The target is an MmcQ-like protein from Actinomycetes.

Target sequence: MTPEELKAACLDHHGAVEDFPFAPEVSVFKVAGKVFAITRLDEHPLAVSLKSDPDLAANLRAAHAAIRPGYHLNKRHWNTVTIDGSLGEEMVLDMIEDSYDLVVKSLTRAQRAALGG

Starting nanobody, numbered sequentially along the chain: QVQLVESGGGLVQAGGSLRLSCAASRRFLRRKVVAWFRQAPGKEREFVAKIEFSYGVPTYGDSVKGRFTISRDNAEYLVYLQMDSLKPEDTAVYYCAAGDPFRRGYSAEEYDYWGQGTQVTVSS

Predicted complex (target, then binder):
Amino acid sequence: MTPEELKAACLDHHGAVEDFPFAPEVSVFKVAGKVFAITRLDEHPLAVSLKSDPDLAANLRAAHAAIRPGYHLNKRHWNTVTIDGSLGEEMVLDMIEDSYDLVVKSLTRAQRAALGG
Amino acid sequence: QVQLVESGGGLVQAGGSLRLSCAASRRFLRRKVVAWFRQAPGKEREFVAKIEFSYGVPTYGDSVKGRFTISRDNAEYLVYLQMDSLKPEDTAVYYCAAGDPFRRGYSAEEYDYWGQGTQVTVSS
């Protein structure tokens, strides 16, 4: 998975936008103003920080060396996933979709209605 | 419209092995928690094992830990329950269930989709 593919995968979700609230090299992907993915697209190796269910997040870290607790994030809900080829591309895509869906599920009724779906 | 289909049940002697399979449409199982429950006559459904389908992360009930293995086949979109060292106490109807990945997944009420069940009978 290339940096371009990672960016496209994050943006391929309804209402997803890219923002740079900290620095121009730090891509923050948001839905309804809430963060679901964070990456440095120019970093080697490529990595992405994603939200996960806390129990699943802990189990994923225990099962995969490429997955570690989120840096500067709530470690119970965030993992940093290294894109080093040890994880299947479909697994990474599902993690992105899970993170997006968790954030959407946390929206208020008004926020969800404004999103259109 | 979504239907889970169990297979692989049957009669086996104590100490033997069986492998159960659970199938559904490929798109359906992605990002689901898939679980096996079992029900012996006169008892409530008991959690056996679950797996996060996209990630392959398993969890086991205490009574089967070390004897049963849950796994999935990404290419075939199947979930398996390998049952080794079977005991007469394992005799039950085994059900495949699927549900939202954001739930604990130990209670039958947490699963929205169910198969019809497959009988496993372990003779002494």
């Amino acid at each position: 998975m290339t940096p371009e593919e990672l960016k496209a995968a994050c943006l391929d979700h309804h209402g997803a936008v890219e923002d740079f609230p900290f620095a121009p090299e730090v891509s923050v992907f948001k839905v309804a103003g809430k963060v679901f993915a964070i990456t440095r697209l120019d970093e080697h190796p490529l990595a992405v920080s994603l939200k996960s269910d806390p129990d699943l997040a802990a189990n994923l870290r225990a099962a995969h060396a490429a997955i570690r607790p989120g840096y500067h994030l709530n470690k119970r809900h965030w993992n940093t996933v290294t894109i080093d080829g040890s994880l299947g591309e479909e697994m990474v895509l599902d993690m992105i979709e899970d993170s997006y869906d968790l954030v959407v599920k946390s929206l208020t009724r008004a926020q969800r209605a404004a999103l259109g779906g | 419209q979504v239907q889970l289909v169990e297979s692989g049940g049957g009669l086996v002697q104590a100490g033997g092995s069986l492998r159960l399979s659970c199938a559904a449409s490929r798109r359906f199982l992605r990002r689901k928690v898939v679980a096996w429950f079992r029900q012996a006559p006169g008892k409530e459904r008991e959690f056996v094992a679950k797996i996060e389908f996209s990630y392959g992360v398993p969890t086991y009930g205490d009574s089967v830990k070390g004897r049963f293995t849950i796994s999935r086949d990404n290419a075939e979109y199947l979930v398996y329950l390998q049952m080794d060292s079977l005991k007469p106490e394992d005799t039950a109807v085994y059900y495949c269930a699927a549900g939202d990945p954001f739930r604990r997944g130990y209670s039958a009420e947490e699963y929205d989709y169910w198969g019809q069940g497959t009988q496993v009978t372990v003779s002494s």

All structures and binding outcomes described here are computed predictions, not experimental measurements.

## Round 1: R31F and V57T

In the starting binder, Arg31 forms salt bridges with target Glu97, Asp98 and Asp101, while Val57 rests against target Asn59 and Leu60. With R31F and V57T, the nanobody is predicted to be a far poorer binder than the starting design. No reliable complex emerges, plausibly because phenylalanine cannot pair with the acidic patch, although threonine may contribute.

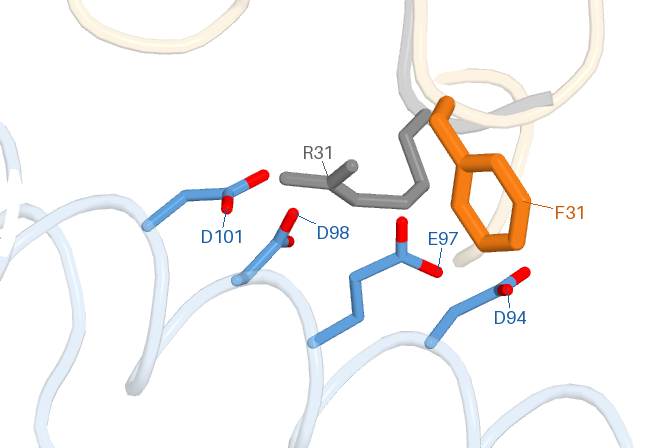
R31F overlaid on the earlier pose, with the old side chain gray, the new one orange, and target Asp94, Glu97, Asp98 and Asp101 blue. These views use one predicted model apiece and draw its polar contacts as dashes; the description keeps to bonds found in a majority of the models.

## Round 2: R30H, R31H and F102Y

Besides Arg31, these substitutions replace binder Arg30, which pairs with target Asp94, and Phe102, which contacts target Asp101, Leu102 and Lys105. Set against the starting design, the variant has inferior predicted binding. Its placement is uncertain, but mostly uncharged histidines would be weak partners for carboxylates.

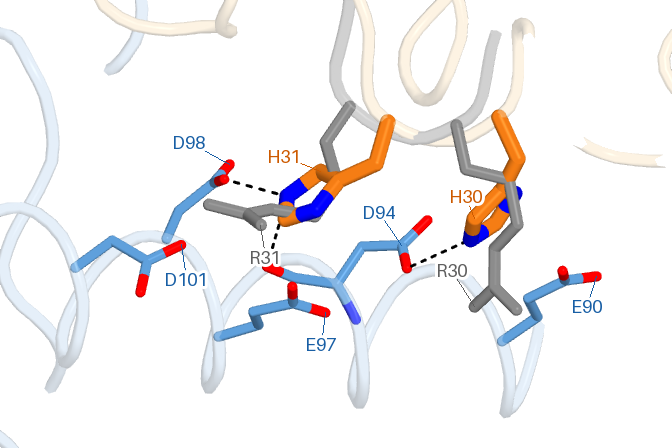
R30H and R31H near target Glu90, Asp94, Glu97, Asp98 and Asp101.

## Round 3: R30Y, R31H and F102L

The same salt-bridging arginines change, together with the binder ring beside target Leu102. The predictions make this combination a loser for binding by a wide margin. No dependable pose results, and the loss of positive charge is again a reasonable explanation.

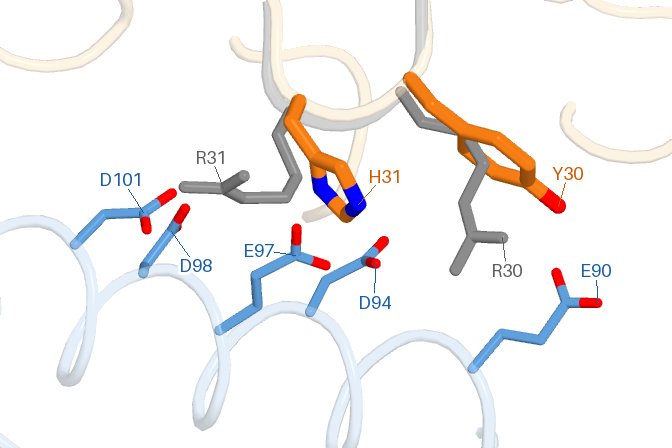
R30Y and R31H overlaid on the earlier pose, near target Asp94, Glu97 and Asp98.

## Round 4: E52P and Y55F

Binder Glu52 touches target Leu56. Binder Tyr55 nestles among target Leu56, Leu60, Met91, Asp94 and Met95, hydrogen bonding to Asp98 and the backbone of Asp94 and Met95. The expected effect of E52P and Y55F is much weaker binding. The bound geometry is unresolved; proline may distort CDR2, while phenylalanine lacks the hydrogen-bonding hydroxyl.

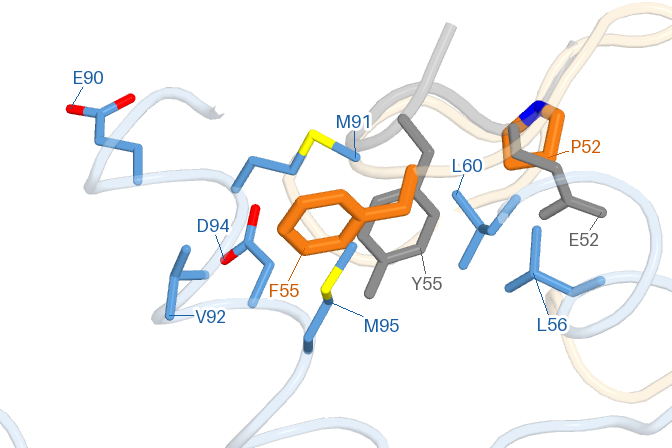
E52P and Y55F overlaid on the earlier pose, near target Leu56, Leu60, Met91 and Met95.

## Round 5: S54T and Y55F

Binder Ser54, like Tyr55, hydrogen bonds to target Asp94. When S54T and Y55F enter the starting design, modelled binding declines sharply. No trustworthy pose is found, perhaps because adding a branched side chain and removing a neighbouring hydroxyl together disturb these polar contacts.

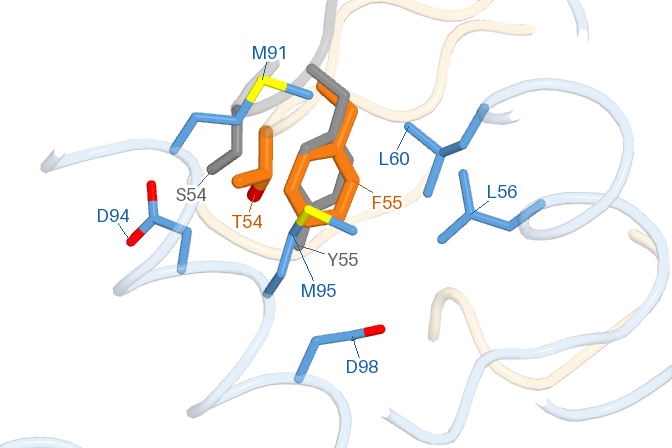
S54T and Y55F near target Met91, Asp94, Met95 and Asp98.

## Round 6: R31L, Y55R and F102W

Binder Arg31, Tyr55 and Phe102 meet the target's acidic patch, leucine–methionine surface and Leu102, respectively. Replacing them shifts predicted binding very unfavorably. The complex is poorly defined, possibly because leucine forfeits salt bridges while arginine brings charge to a largely nonpolar site.

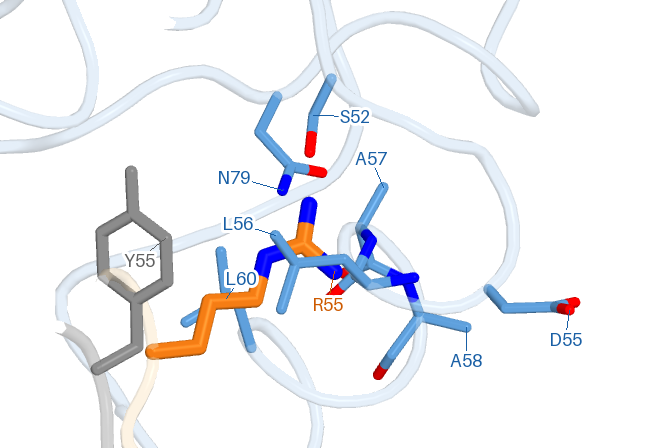
Y55R overlaid on the earlier pose, near target Asp55, Leu56 and Leu60.

## Round 7: R30N, Y55H and F102V

Binder Arg30 pairs with target Asp94, while Tyr55 and Phe102 cover target leucines. The variant is predicted to be a far poorer binder than the starting design. It has no reliable placement, and lost charge and reduced nonpolar surface could both be responsible.

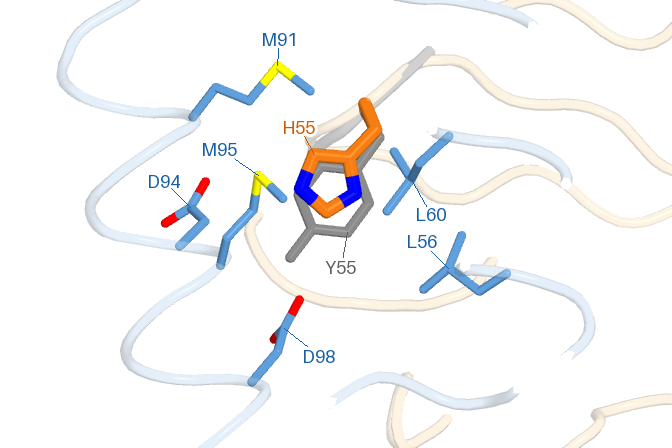
Y55H near target Leu56, Leu60, Met91 and Met95.

## Round 8: R31K, Y55F and F102L

These conservative substitutions affect the binder's salt-bridging Arg31, hydrogen-bonding Tyr55 and packing Phe102. Against the starting design, computed binding is greatly inferior. Without a credible pose the cause stays open, though lysine may lack the reach and hydrogen-bonding geometry of arginine.

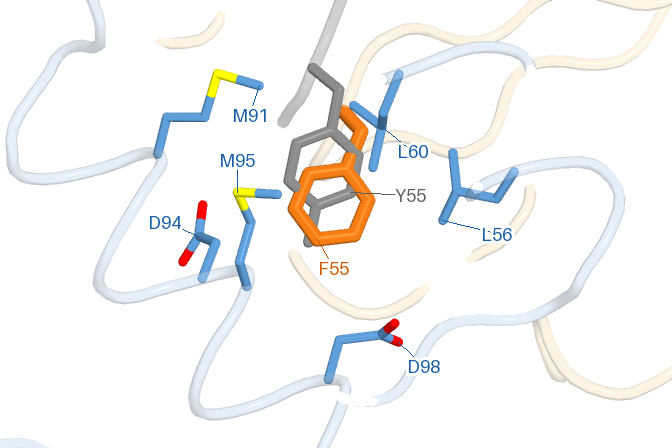
Y55F near target Leu56, Leu60, Asp94 and Asp98.

## Round 9: Y55F and D100N

Binder Tyr55 hydrogen bonds to target Asp98, and binder Asp100 forms a salt bridge with target Lys105. Y55F with D100N is about neutral for predicted binding, and the starting design is retained. Phe55 keeps the packing without the hydrogen bonds, Asn100 makes no lasting contact, and binder Arg104 now pairs with target Asp98, possibly compensating. Hydroxyl loss alone therefore seems insufficient to explain the earlier Y55F results.

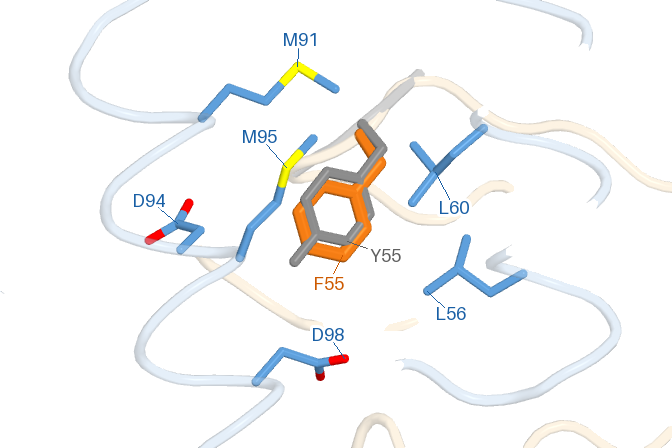
Y55F beside target Met91, Met95 and Asp98.

## Round 10: R31K and E52M

Binder Arg31 engages the target's acidic patch, and Glu52 lies against target Leu56. The expected effect of R31K and E52M is much weaker binding. No convincing complex forms in the model. As in round 8, charge alone may not suffice at position 31, although neither round isolates lysine.

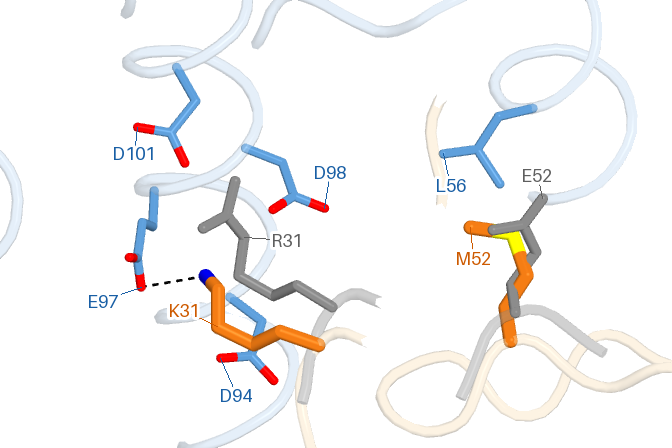
R31K and E52M near target Leu56, Glu97, Asp98 and Asp101.

## Round 11: E52Y, D100S and F102L

Binder Glu52 touches target Leu56, while Asp100 and Phe102 both meet target Lys105. When these substitutions are introduced, predicted binding holds roughly steady, and none is carried forward. Tyr52 still contacts target Leu56, Ser100 loses the salt bridge, and binder Leu102 preserves the packing while adding a backbone hydrogen bond to target Lys105. Together with round 9, this suggests that Asp100 is dispensable.

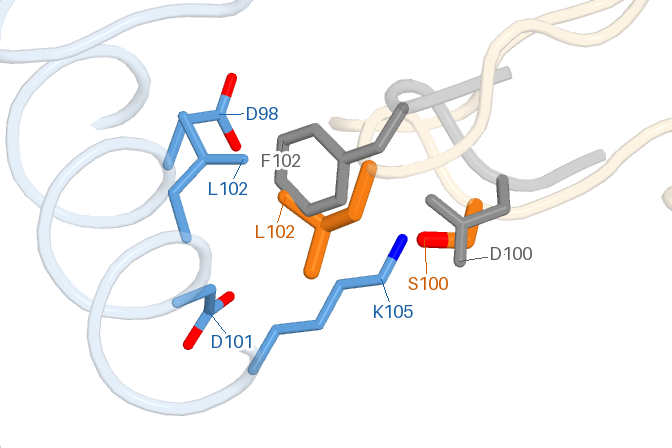
D100S and F102L near target Asp98, Asp101, Leu102 and Lys105.

## Round 12: E52Y, P101R and Y106F

Binder Glu52 rests on target Leu56, whereas Pro101 and Tyr106 make no persistent contact. The substitutions shift predicted binding very favorably, and all are carried forward into the best design so far.

Binder Arg101 forms salt bridges with target Asp98 and Asp101, Tyr52 stays on target Leu56, and Phe106 remains unengaged. Binder Arg30 gains target Glu90, Arg31 trades its bridge to target Asp101 for one to Asp94, and binder Thr59 hydrogen bonds to target Asn59. Added positive charge against the acidic helix is the likeliest explanation, though P101R is not tested alone.

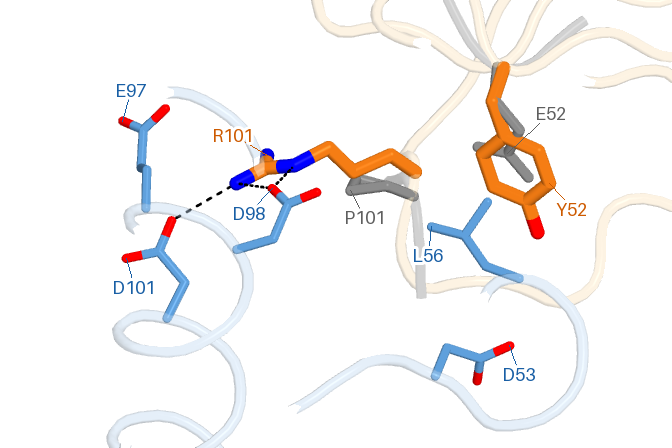
P101R and E52Y near target Leu56, Asp98 and Asp101.

## Round 13: P58I, R101E and F102L

Binder Pro58 grazes target Asn59, while Arg101 and Phe102 both contact target Asp98 and Asp101. The variant is predicted to be a far poorer binder than the best design so far. Ile58 has no stable partner, binder Leu102 maintains the packing, and Glu101 places negative charge beside target Asp98. Repulsion in place of salt bridges probably dominates, since F102L is tolerated in round 11.

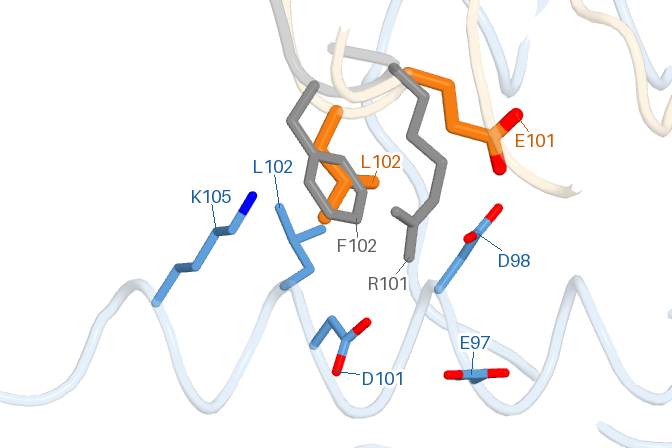
R101E and F102L near target Asp98, Asp101 and Leu102.

## Round 14: S54T, V57T and F102Y

Binder Ser54 now only brushes target Asp94, Val57 meets target Asn59 and Leu60, and Phe102 lies on target Asp98, Asp101 and Leu102. Set against the best design so far, the variant has far inferior modelled binding. Its pose is uncertain, so contacts offer no explanation, though two packing side chains become more polar.

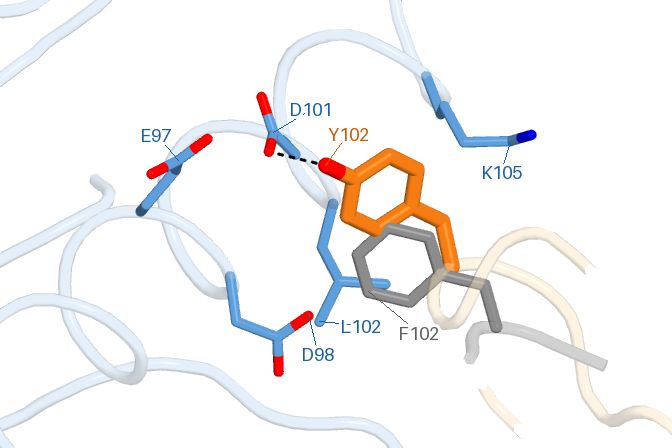
F102Y near target Asp98, Asp101, Leu102 and Lys105.

## Round 15: R104S and A108E

Neither Arg104 nor Ala108, both in the binder's CDR3, consistently touches the target. The predictions make R104S with A108E a winner for binding, and both join the best design so far. Ser104 and Glu108 also lack stable target partners, so direct contacts do not explain the gain.

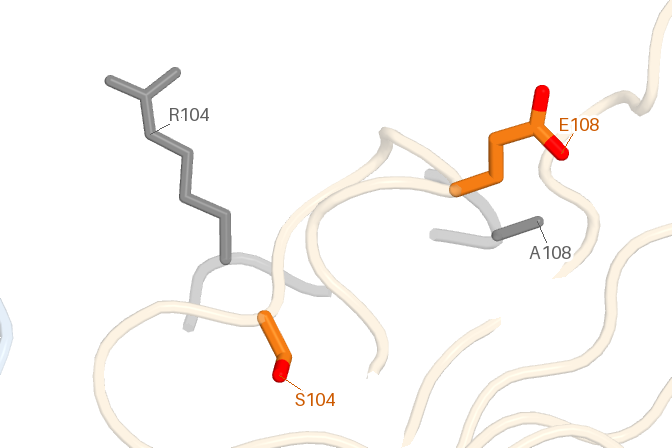
R104S and A108E, with no target residue near enough to draw.

## Round 16: R31N and V57W

Binder Arg31 now pairs with target Asp94, Glu97 and Asp98, and Val57 touches target Asn59. The expected effect of R31N and V57W is much weaker binding. No reliable pose remains; asparagine cannot form salt bridges, and tryptophan may be too bulky.

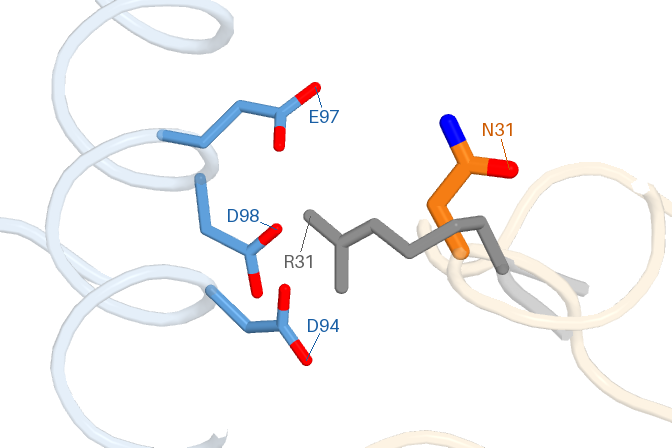
R31N near target Asp94, Glu97 and Asp98.

## Round 17: R31H, Y52W and F102K

Binder Arg31 and Phe102 lie along the target's acidic helix, while Tyr52 contacts target Leu56 and hydrogen bonds to target Asp55. When all are replaced in the best design so far, predicted binding declines steeply. His31 scarcely reaches target Asp94, and Trp52 loses the hydrogen bond. Lys102 pairs with target Glu97 and Asp101, but binder Arg101 loses its bridge to the latter, so the new pairings apparently fail to offset the losses.

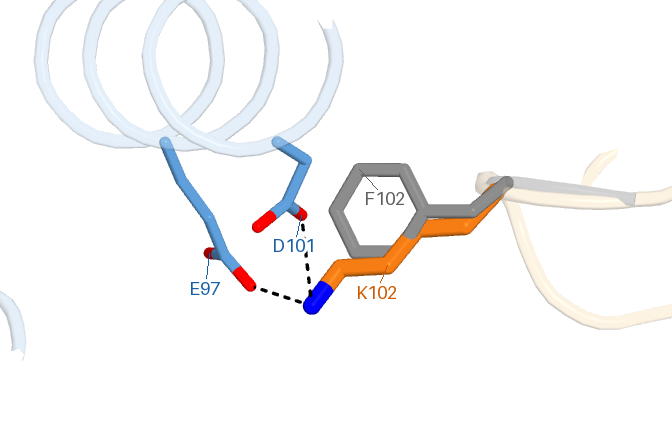
F102K near target Glu97 and Asp101, with the old binder overlaid on the new pose.

## Round 18: V57F and F102Y

Binder Val57 touches target Asn59, and Phe102 contacts target Asp98, Asp101, Leu102 and Lys105. Placed in the best design so far, V57F and F102Y shift computed binding very unfavorably. Phe57 extends onto target Leu56, Leu60 and Ala63, while Tyr102 hydrogen bonds to target Lys105 but leaves the aspartates. Binder Arg31 loses its bridge to target Asp98, and Tyr55 its bond to the target Asp94 backbone, suggesting that the larger side chains displace central contacts.

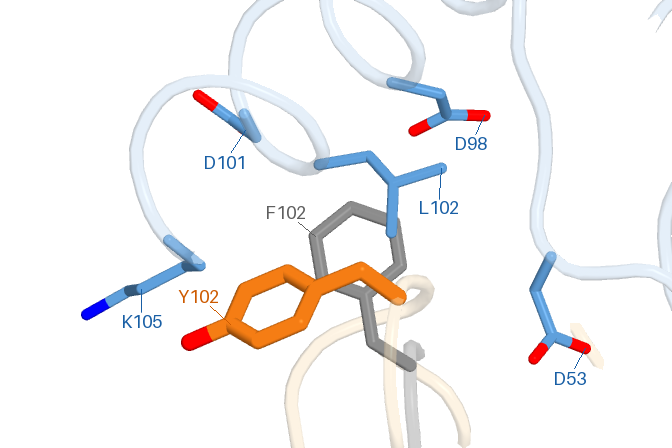
F102Y beside target Asp98, Asp101, Leu102 and Lys105.

## What the predictions favor

The overall best design comes from round 15. It carries E52Y, P101R, R104S, Y106F and A108E, and is predicted to bind far better than the starting nanobody.

Final sequence: QVQLVESGGGLVQAGGSLRLSCAASRRFLRRKVVAWFRQAPGKEREFVAKIYFSYGVPTYGDSVKGRFTISRDNAEYLVYLQMDSLKPEDTAVYYCAAGDRFRSGFSEEEYDYWGQGTQVTVSS

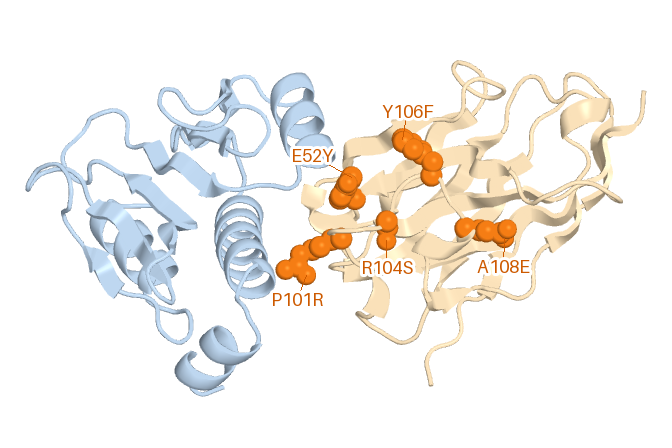
The final complex, with the target pale blue, the binder pale orange and the side chains that differ from the start as orange spheres.

The predictions favor arginines at binder positions 30, 31 and 101, facing the target's acidic helix from Glu90 to Asp101. Beside them, they favor an aromatic ring at position 55 on the target's leucine–methionine surface, a compact valine at 57, and a nonpolar residue at 102, where phenylalanine is retained and leucine is tolerated in one combination. Binder Lys50 and Tyr52 complete the interface by engaging target Asp55, whereas binder Asp100 appears optional.

The predictions disfavor replacing Arg31, even with lysine, placing an acid at 101, and adding bulk or polarity at 57 and 102. Because every round combines substitutions, these preferences remain inferences about the individual positions.